Minibinder design against a bdelloid nucleoside-triphosphatase

The target is the cancer-related nucleoside-triphosphatase from Bdelloidea.

Target sequence: MICVGKTTLLRRACELFLQQEQNISCYGFYTEEIRGHNGSRIGFDVVTLDGNSRASLARINEYTTSRSSLLPRIGQYNVFVDEFESIALPLLTNIQTPCICFIDEIGKMELLSNKFKDLIQALIERPNLILIATIPIKPLGFVDKIRTRKDCHLITVTRDNRSGSTLRNELMAYIEKLTKNIA

Starting binder sequence: MIPQFFIRLNPGDGGVARRLLRALRRFIEILLELIPEATDEELKTPDDYAADDADSETAEEYQRRRRRGQ

This is the structural model for those sequences.
Amino acid sequence: MICVGKTTLLRRACELFLQQEQNISCYGFYTEEIRGHNGSRIGFDVVTLDGNSRASLARINEYTTSRSSLLPRIGQYNVFVDEFESIALPLLTNIQTPCICFIDEIGKMELLSNKFKDLIQALIERPNLILIATIPIKPLGFVDKIRTRKDCHLITVTRDNRSGSTLRNELMAYIEKLTKNIA
Amino acid sequence: MIPQFFIRLNPGDGGVARRLLRALRRFIEILLELIPEATDEELKTPDDYAADDADSETAEEYQRRRRRGQ
Repeated sequence: MICVGKTTLLRRACELFLQQEQNISCYGFYTEEIRGHNGSRIGFDVVTLDGNSRASLARINEYTTSRSSLLPRIGQYNVFVDEFESIALPLLTNIQTPCICFIDEIGKMELLSNKFKDLIQALIERPNLILIATIPIKPLGFVDKIRTRKDCHLITVTRDNRSGSTLRNELMAYIEKLTKNIA
Repeated sequence: MIPQFFIRLNPGDGGVARRLLRALRRFIEILLELIPEATDEELKTPDDYAADDADSETAEEYQRRRRRGQ
């Protein structure tokens, strides 16, 4: 199997951040695109931040080696919920605060796991924890609830705000607001 | 098509909160340096690549048939 895919923006930022940050515990995972021999996208893996653990998240039928009729499907992808849980649940259950959790992605595939959904709900309420996650644009009930929380700041990268100073001003104002709220 | 991030901080005591905020500021500075150079593909997620169809299984449907052993 040949892994030929682009690193996401969140993963790139997280990897650079981790090279510099030595004093705060960081947990999480990111999603890696998997490509086949002809360069076509065949699926996705999840990989821990330190690169030491990996699991299959999804594959198209031609690259699914288990009994695919029993696996849930999102679009053309069979989803390996048990494999995803084997990585994500121990990782997110055993965190210590203060910490930053990076999760790429909280999406349809991952949310097939009710256990993962319950963990995210608990993490969101946890004190002394920063959660930074990617979420799908399309409506998705659980994700929609996160979007509307007052303690969540949504960042949307658009063609219009990608250059110039608009997004910088927005994010610096958010940081300043958080700074004022610290006693 | 364009990914959405969210950031959530639940404030603790002042010392811990200040450490977390400094770390968050460093992350945000890195993110802001990368965004102008980001490709559209770097901003996509698995949900963006999955076909938008009725054949997808919801979490409720999957969990129901798991309980029935199907």

All structures and changes in binding described here are computed, not measured.

The first candidate, N10D, should in silico leave affinity about where it is in the starting design, which serves as the reference. At the end of the binder's strand, Asn10 hydrogen bonds to the backbone of target Glu125 and contacts Arg126. Aspartate, lacking the amide donor, loses both but keeps the contact with Pro127 and the backbone pairing with Asn128. The lost contacts appear dispensable, and the reference stays.

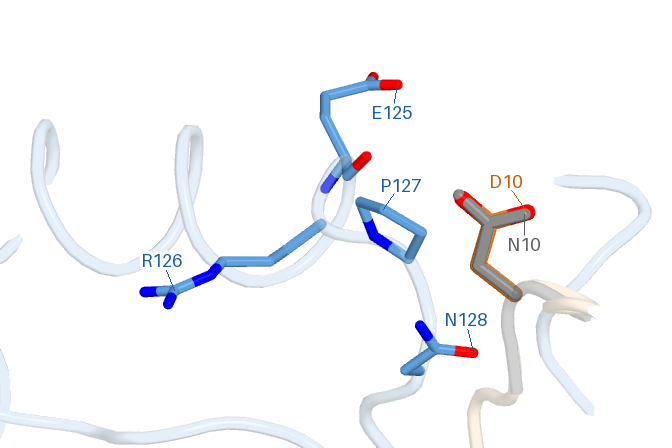
N10D beside target Glu125, Arg126, Pro127 and Asn128, with the old side chain gray, the new one orange and target residues blue. Dashes in these pictures mark polar contacts in a single prediction; the description keeps to bonds found in a majority of the models.

It seems from the model that A17P/L20P, placed in the reference, is inconsequential for binding. Both positions lie in the binder's first helix. Residue 17 trades target Ile182 for Asn128, while residue 20 gives up Asn128 and keeps Ile24, Pro98 and Ile130. Proline usually strains a helix, so the tolerance is surprising, though the retained nonpolar contacts may help. Neither mutation is kept.

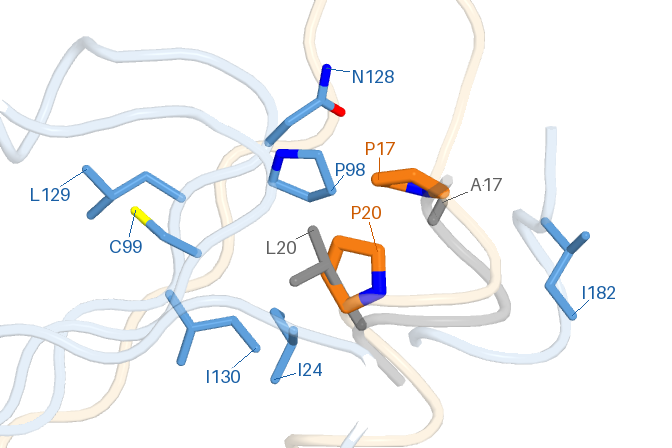
A17P and L20P among target Ile24, Pro98, Asn128, Ile130 and Ile182.

The predicted effect of R25I on binding is neutral. Arg25, in the binder's first helix, only grazes target Met172 and Ile175. Isoleucine settles against Ile175, a sensible hydrophobic match, but binder Leu24 loses its own contact with that residue. The exchange may simply cancel out, and arginine remains.

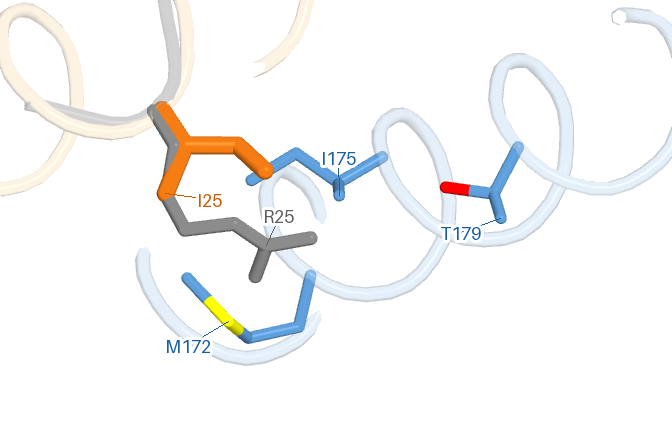
R25I near target Met172, Ile175 and Thr179.

Computed for I7V: essentially unaltered binding. Ile7 of the binder's strand rests against target Ile132, Ile155 and Tyr174. Valine, a carbon shorter, no longer reaches Ile155 but holds the other contacts and the backbone hydrogen bonds to His153 and Tyr174. A branched hydrophobic residue of either size seems adequate, and the reference is unchanged.

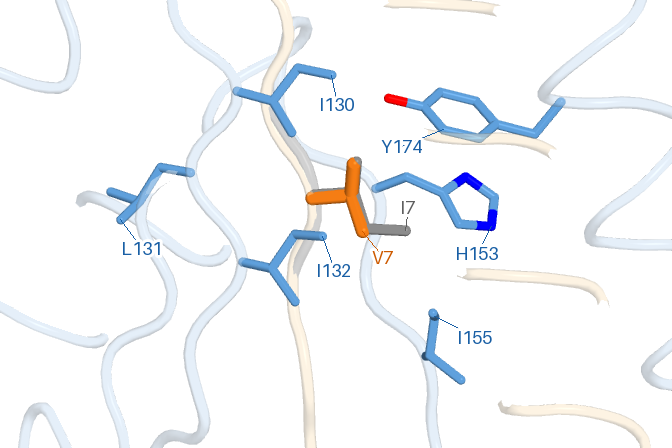
I7V with target Ile132, His153, Ile155 and Tyr174.

For the variant D55N, the computed verdict is neutral for binding. Asp55 sits in a binder loop and hardly meets target Arg73, and the same is true of asparagine. With no steady salt bridge to break, removing the charge presumably costs little. The mutation is not retained.

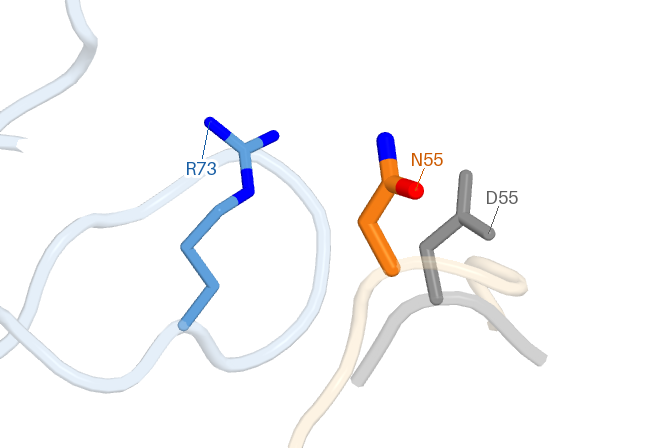
D55N near target Arg73.

In silico, I2L should make little difference to affinity. At the start of the binder's strand, Ile2 lies against target Ile137, Thr156, Val157 and Thr158. Leucine, branched farther from the backbone, keeps only Val157 and Thr158, while a salt bridge appears between binder Asp40 and target Arg159. The exact fit at position 2 seems unimportant, and isoleucine stays.

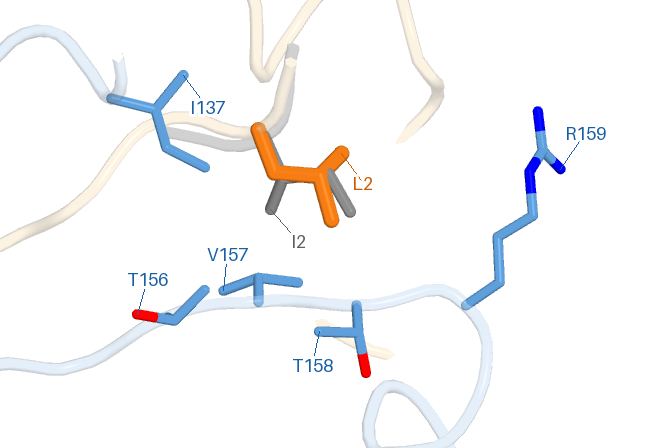
I2L beside target Ile137 and the stretch from Thr156 to Arg159.

Placed in the reference, L9Y/Y49Q seems to leave modelled binding much the same. On the binder's strand, tyrosine keeps the contact of Leu9 with target Ile130 and extends to Leu178. In the second helix, Gln49 stays against target Arg41 and Phe44 and adds a hydrogen bond to Arg41. These gains may be offset elsewhere, as binder Ile7 loses its bond to target Tyr174 and binder Pro46 leaves target Met109. The pair is set aside.

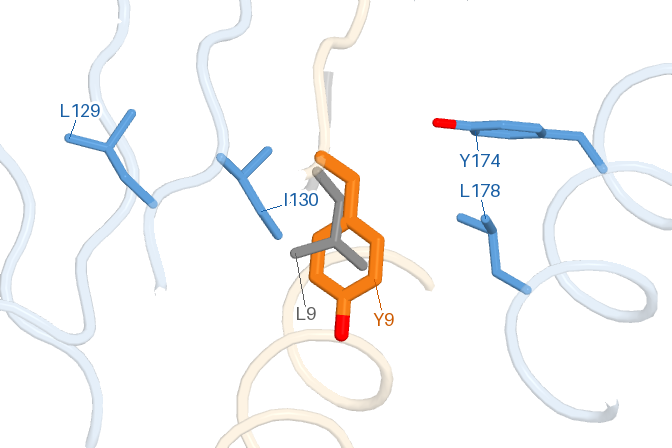
L9Y with target Leu129, Ile130, Tyr174 and Leu178.

The expected effect of L20F/E29Q, both in the binder's first helix, is neutral. Phenylalanine fills the site of Leu20 among target Ile24, Pro98, Asn128 and Ile130, and also reaches Leu129. Uncharged Gln29 gives up the salt bridge of Glu29 with target Arg168 and finds no lasting partner. The changes may balance, or both may be minor, and neither is carried forward.

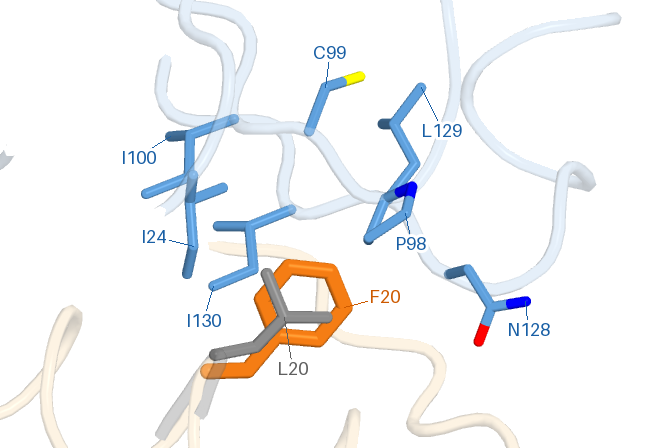
L20F among target Ile24, Pro98, Asn128, Leu129 and Ile130.

Computed for P3D/L20F: about the same binding as the reference. Pro3 of the binder's strand makes only glancing contact with the target and has no backbone NH to donate. Aspartate has one and forms a backbone hydrogen bond with target Val157, while binder Phe20 again adds target Leu129. Binder Ile7 loses its bond to target Tyr174, and the added contacts bring no net predicted gain. The reference stands.

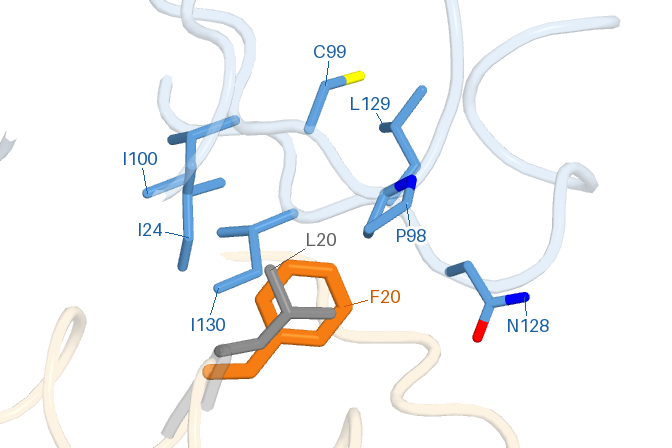
L20F, here from the P3D/L20F candidate, with target Ile24, Pro98, Leu129 and Ile130.

The variant F6L is modelled as neutral for binding. Phe6, midway along the binder's strand, sits among target Ile106, Leu131, Ala133, Ile135, Ile146 and Cys152. The smaller leucine retains Ile146, Cys152 and the backbone bond to Ala133, and picks up Arg147. So much lost packing might be expected to hurt, but new backbone bonds from binder Arg8 to target Leu129 and binder Leu9 to target Asp151 may compensate. Phenylalanine is kept.

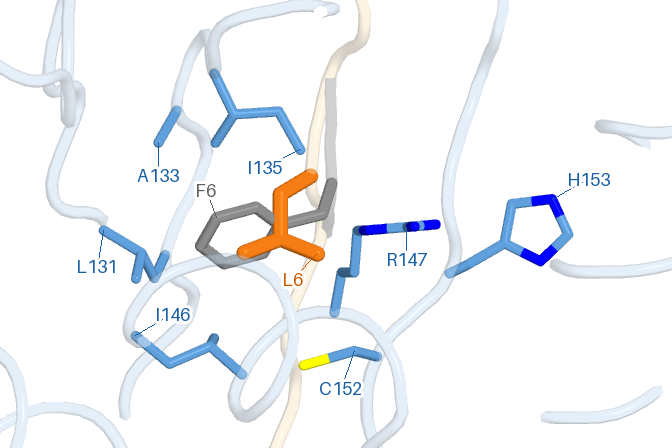
F6L amid target Leu131, Ala133, Ile135, Ile146, Arg147 and Cys152.

In silico, Q4E should not appreciably alter affinity. Gln4 of the binder's strand pairs with the backbone of target Ile135 and hydrogen bonds to Arg147. Glutamate turns the latter into a salt bridge, keeps Ile135 and Leu154, and loses Ile137. The cost of stripping water from a charge may cancel the benefit of pairing it, and the mutation is not adopted.

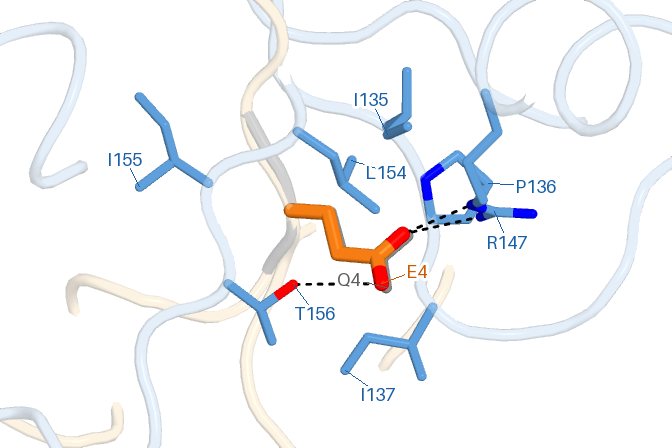
Q4E with target Ile135, Ile137, Arg147 and Leu154.

It seems that I2F/E29D matters little to predicted binding. On the binder's strand, Phe2 leaves target Ile137 and Thr156, keeps Val157 and Thr158, and reaches Arg159. In the first helix, the shorter Asp29 loses the salt bridge with target Arg168. Together with E29Q, this suggests the bridge is not essential. The reference does not change.

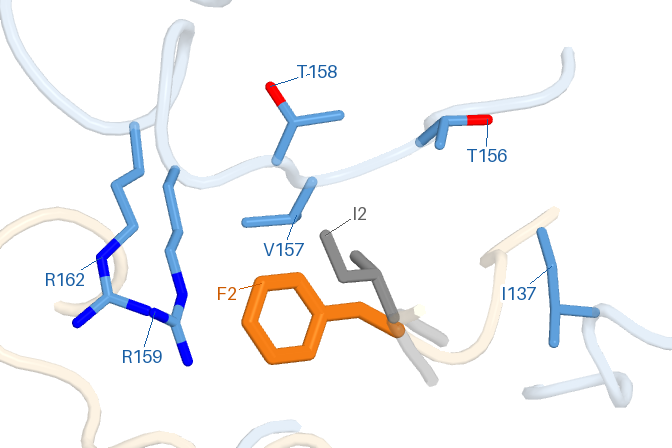
I2F beside target Ile137, Thr156, Val157, Thr158 and Arg159.

The computed effect of N10S/D55E on binding is neutral. Like aspartate before it, serine at binder position 10 loses target Glu125 and Arg126 while keeping Pro127 and the backbone pairing with Asn128. In the binder loop, the longer Glu55 forms the salt bridge with target Arg73 that Asp55 does not. Together they bring no evident advantage, and both are left out.

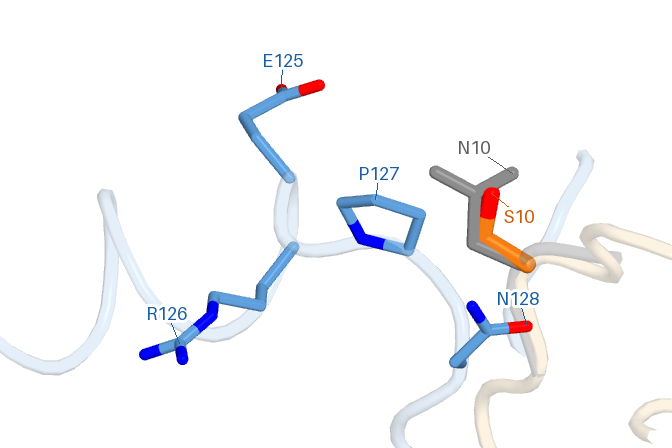
N10S beside target Glu125, Arg126, Pro127 and Asn128.

Computed for D53E: little change in binding. Asp53, in the loop after the binder's second helix, touches target Gly75, whereas the longer, more flexible glutamate holds no consistent contact. A charged side chain resting on a glycine probably contributes little in the first place. Aspartate stays.

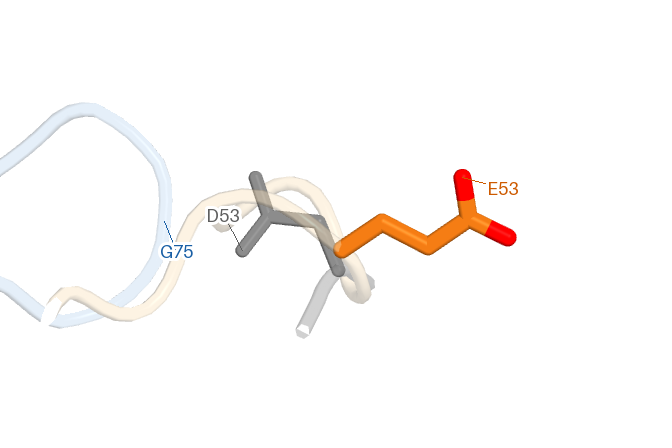
D53E near target Gly75.

For the variant P3A, the predicted verdict is stabilizing for binding. Replacing proline frees a backbone NH on the binder's strand, and Ala3 forms a backbone hydrogen bond with target Val157. Neighboring Gln4 gains a hydrogen bond to target Thr156, although binder Ile7 and Asn10 lose theirs to target Tyr174 and Glu125. Better strand pairing is a plausible contributor, but P3D/L20F makes the same Val157 bond without a gain, so a small, uncharged side chain may matter too. This candidate becomes the reference.

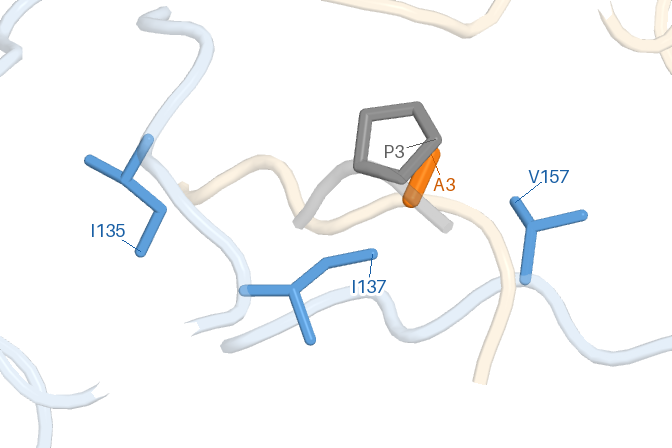
P3A with target Ile135, Ile137 and Val157.

In silico, P36E should leave affinity near that of the new reference. Pro36, at the end of the binder's first helix, only brushes target Arg162. Glutamate contacts Ser163 and forms no salt bridge with the arginine, which may be why its charge adds nothing. The reference keeps P3A alone.

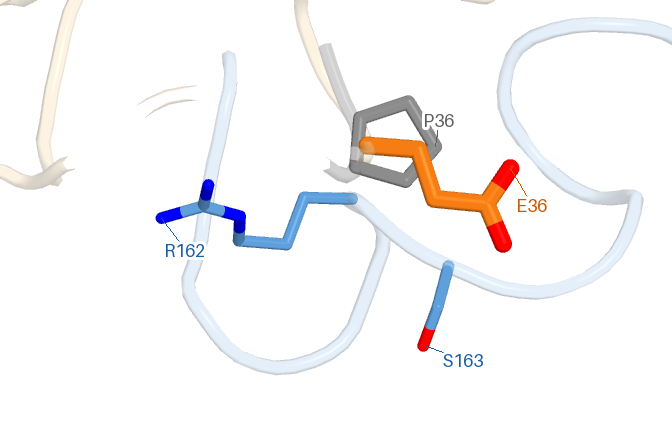
P36E near target Arg162 and Ser163.

Placed in the reference, L32W/T45R seems inconsequential for modelled binding. In the binder's first helix, Trp32 keeps the contacts of Leu32 with target Leu167 and Arg168 but trades Leu171 for Ile155. In the following loop, Arg45 replaces the hydrogen bond of Thr45 to target Glu105 with a salt bridge to Asp104 and a bond to the Thr31 backbone. Losses along the binder's strand, including the bond from Gln4 to target Arg147, may offset this. Neither mutation is carried forward.

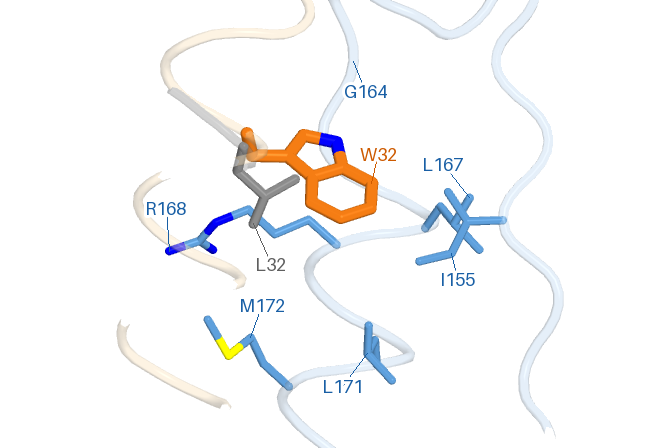
L32W among target Ile155, Leu167, Arg168 and Leu171.

The predicted effect of Q4R/L9P, both on the binder's strand, is positive. Arg4 keeps the backbone pairing with target Ile135, gives up the hydrogen bonds of Gln4 to Arg147 and Thr156, and bonds to the backbone of Pro136 and Ile137. Its long side chain lies against Arg147 despite their like charges. Pro9 keeps target Ile130 and adds Leu178, while binder Asn10 gains bonds to the backbone of target Glu125, Arg126 and Leu129. Arginine's reach and proline's rigidity could each help, but neither mutation is tried alone, so the credit belongs to the pair. Both are kept.

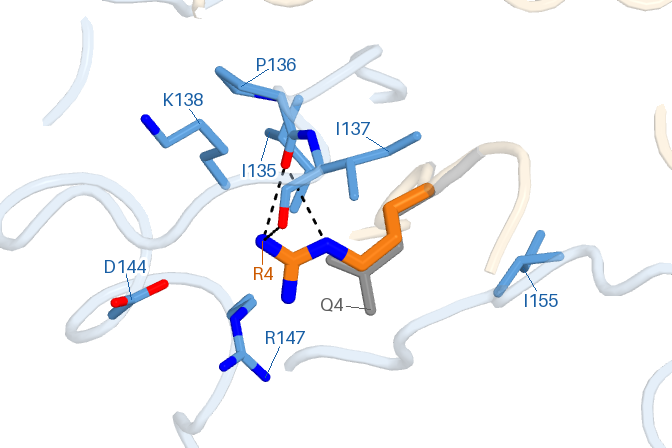
Q4R with target Ile135, Pro136, Ile137 and Arg147.

The best design overall is P3A/Q4R/L9P, which is predicted to bind far better than the starting design, with a confidently modelled interface.

Final binder sequence: MIARFFIRPNPGDGGVARRLLRALRRFIEILLELIPEATDEELKTPDDYAADDADSETAEEYQRRRRRGQ

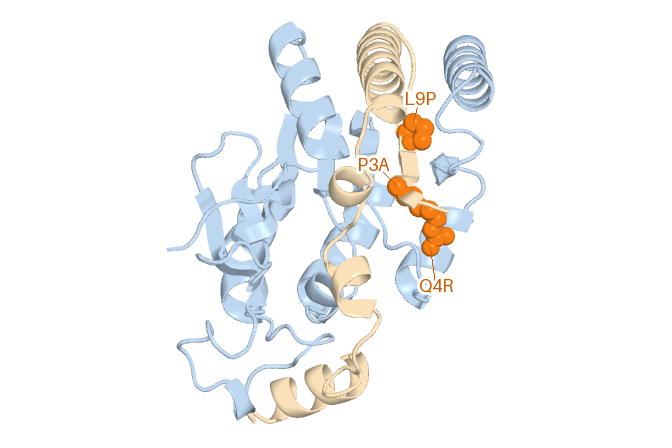
The final complex, with the target pale blue, the binder pale orange and the side chains mutated from the start as orange spheres.

The predictions favor a binder whose residues 2 to 10 pair with the target's backbone, especially along Asn128 to Ile135 and His153 to Val157. Both improvements come from this strand. They favor small, uncharged alanine at binder position 3, and arginine at 4 together with proline at 9. Hydrophobic side chains at 5, 6 and 7 suit the nonpolar surface there, with leucine tolerated at 6 and valine at 7.

The binder's first helix supplies a broad hydrophobic face through Leu20, Leu21, Leu24, Phe27, Ile28, Ile30, Leu31, Leu32 and Leu34, covering target residues such as Leu9, Phe17, Ile130, Leu171 and Ile175. Farther along, binder Asp40 pairs with target Arg159 and Arg162, Glu42 with Arg12, and Arg66 with Asp82 and Glu85. Most of these positions are never mutated, so their importance is inferred from contacts alone.

No candidate is predicted to be clearly worse than its reference, so the main thing to avoid is proline at binder position 3, where the target's backbone offers a hydrogen bond. The predictions also give no reason to pursue extra bulk at positions 2, 20 or 32, or new salt bridges from 4, 45 or 55, since the candidates that add them show no net gain.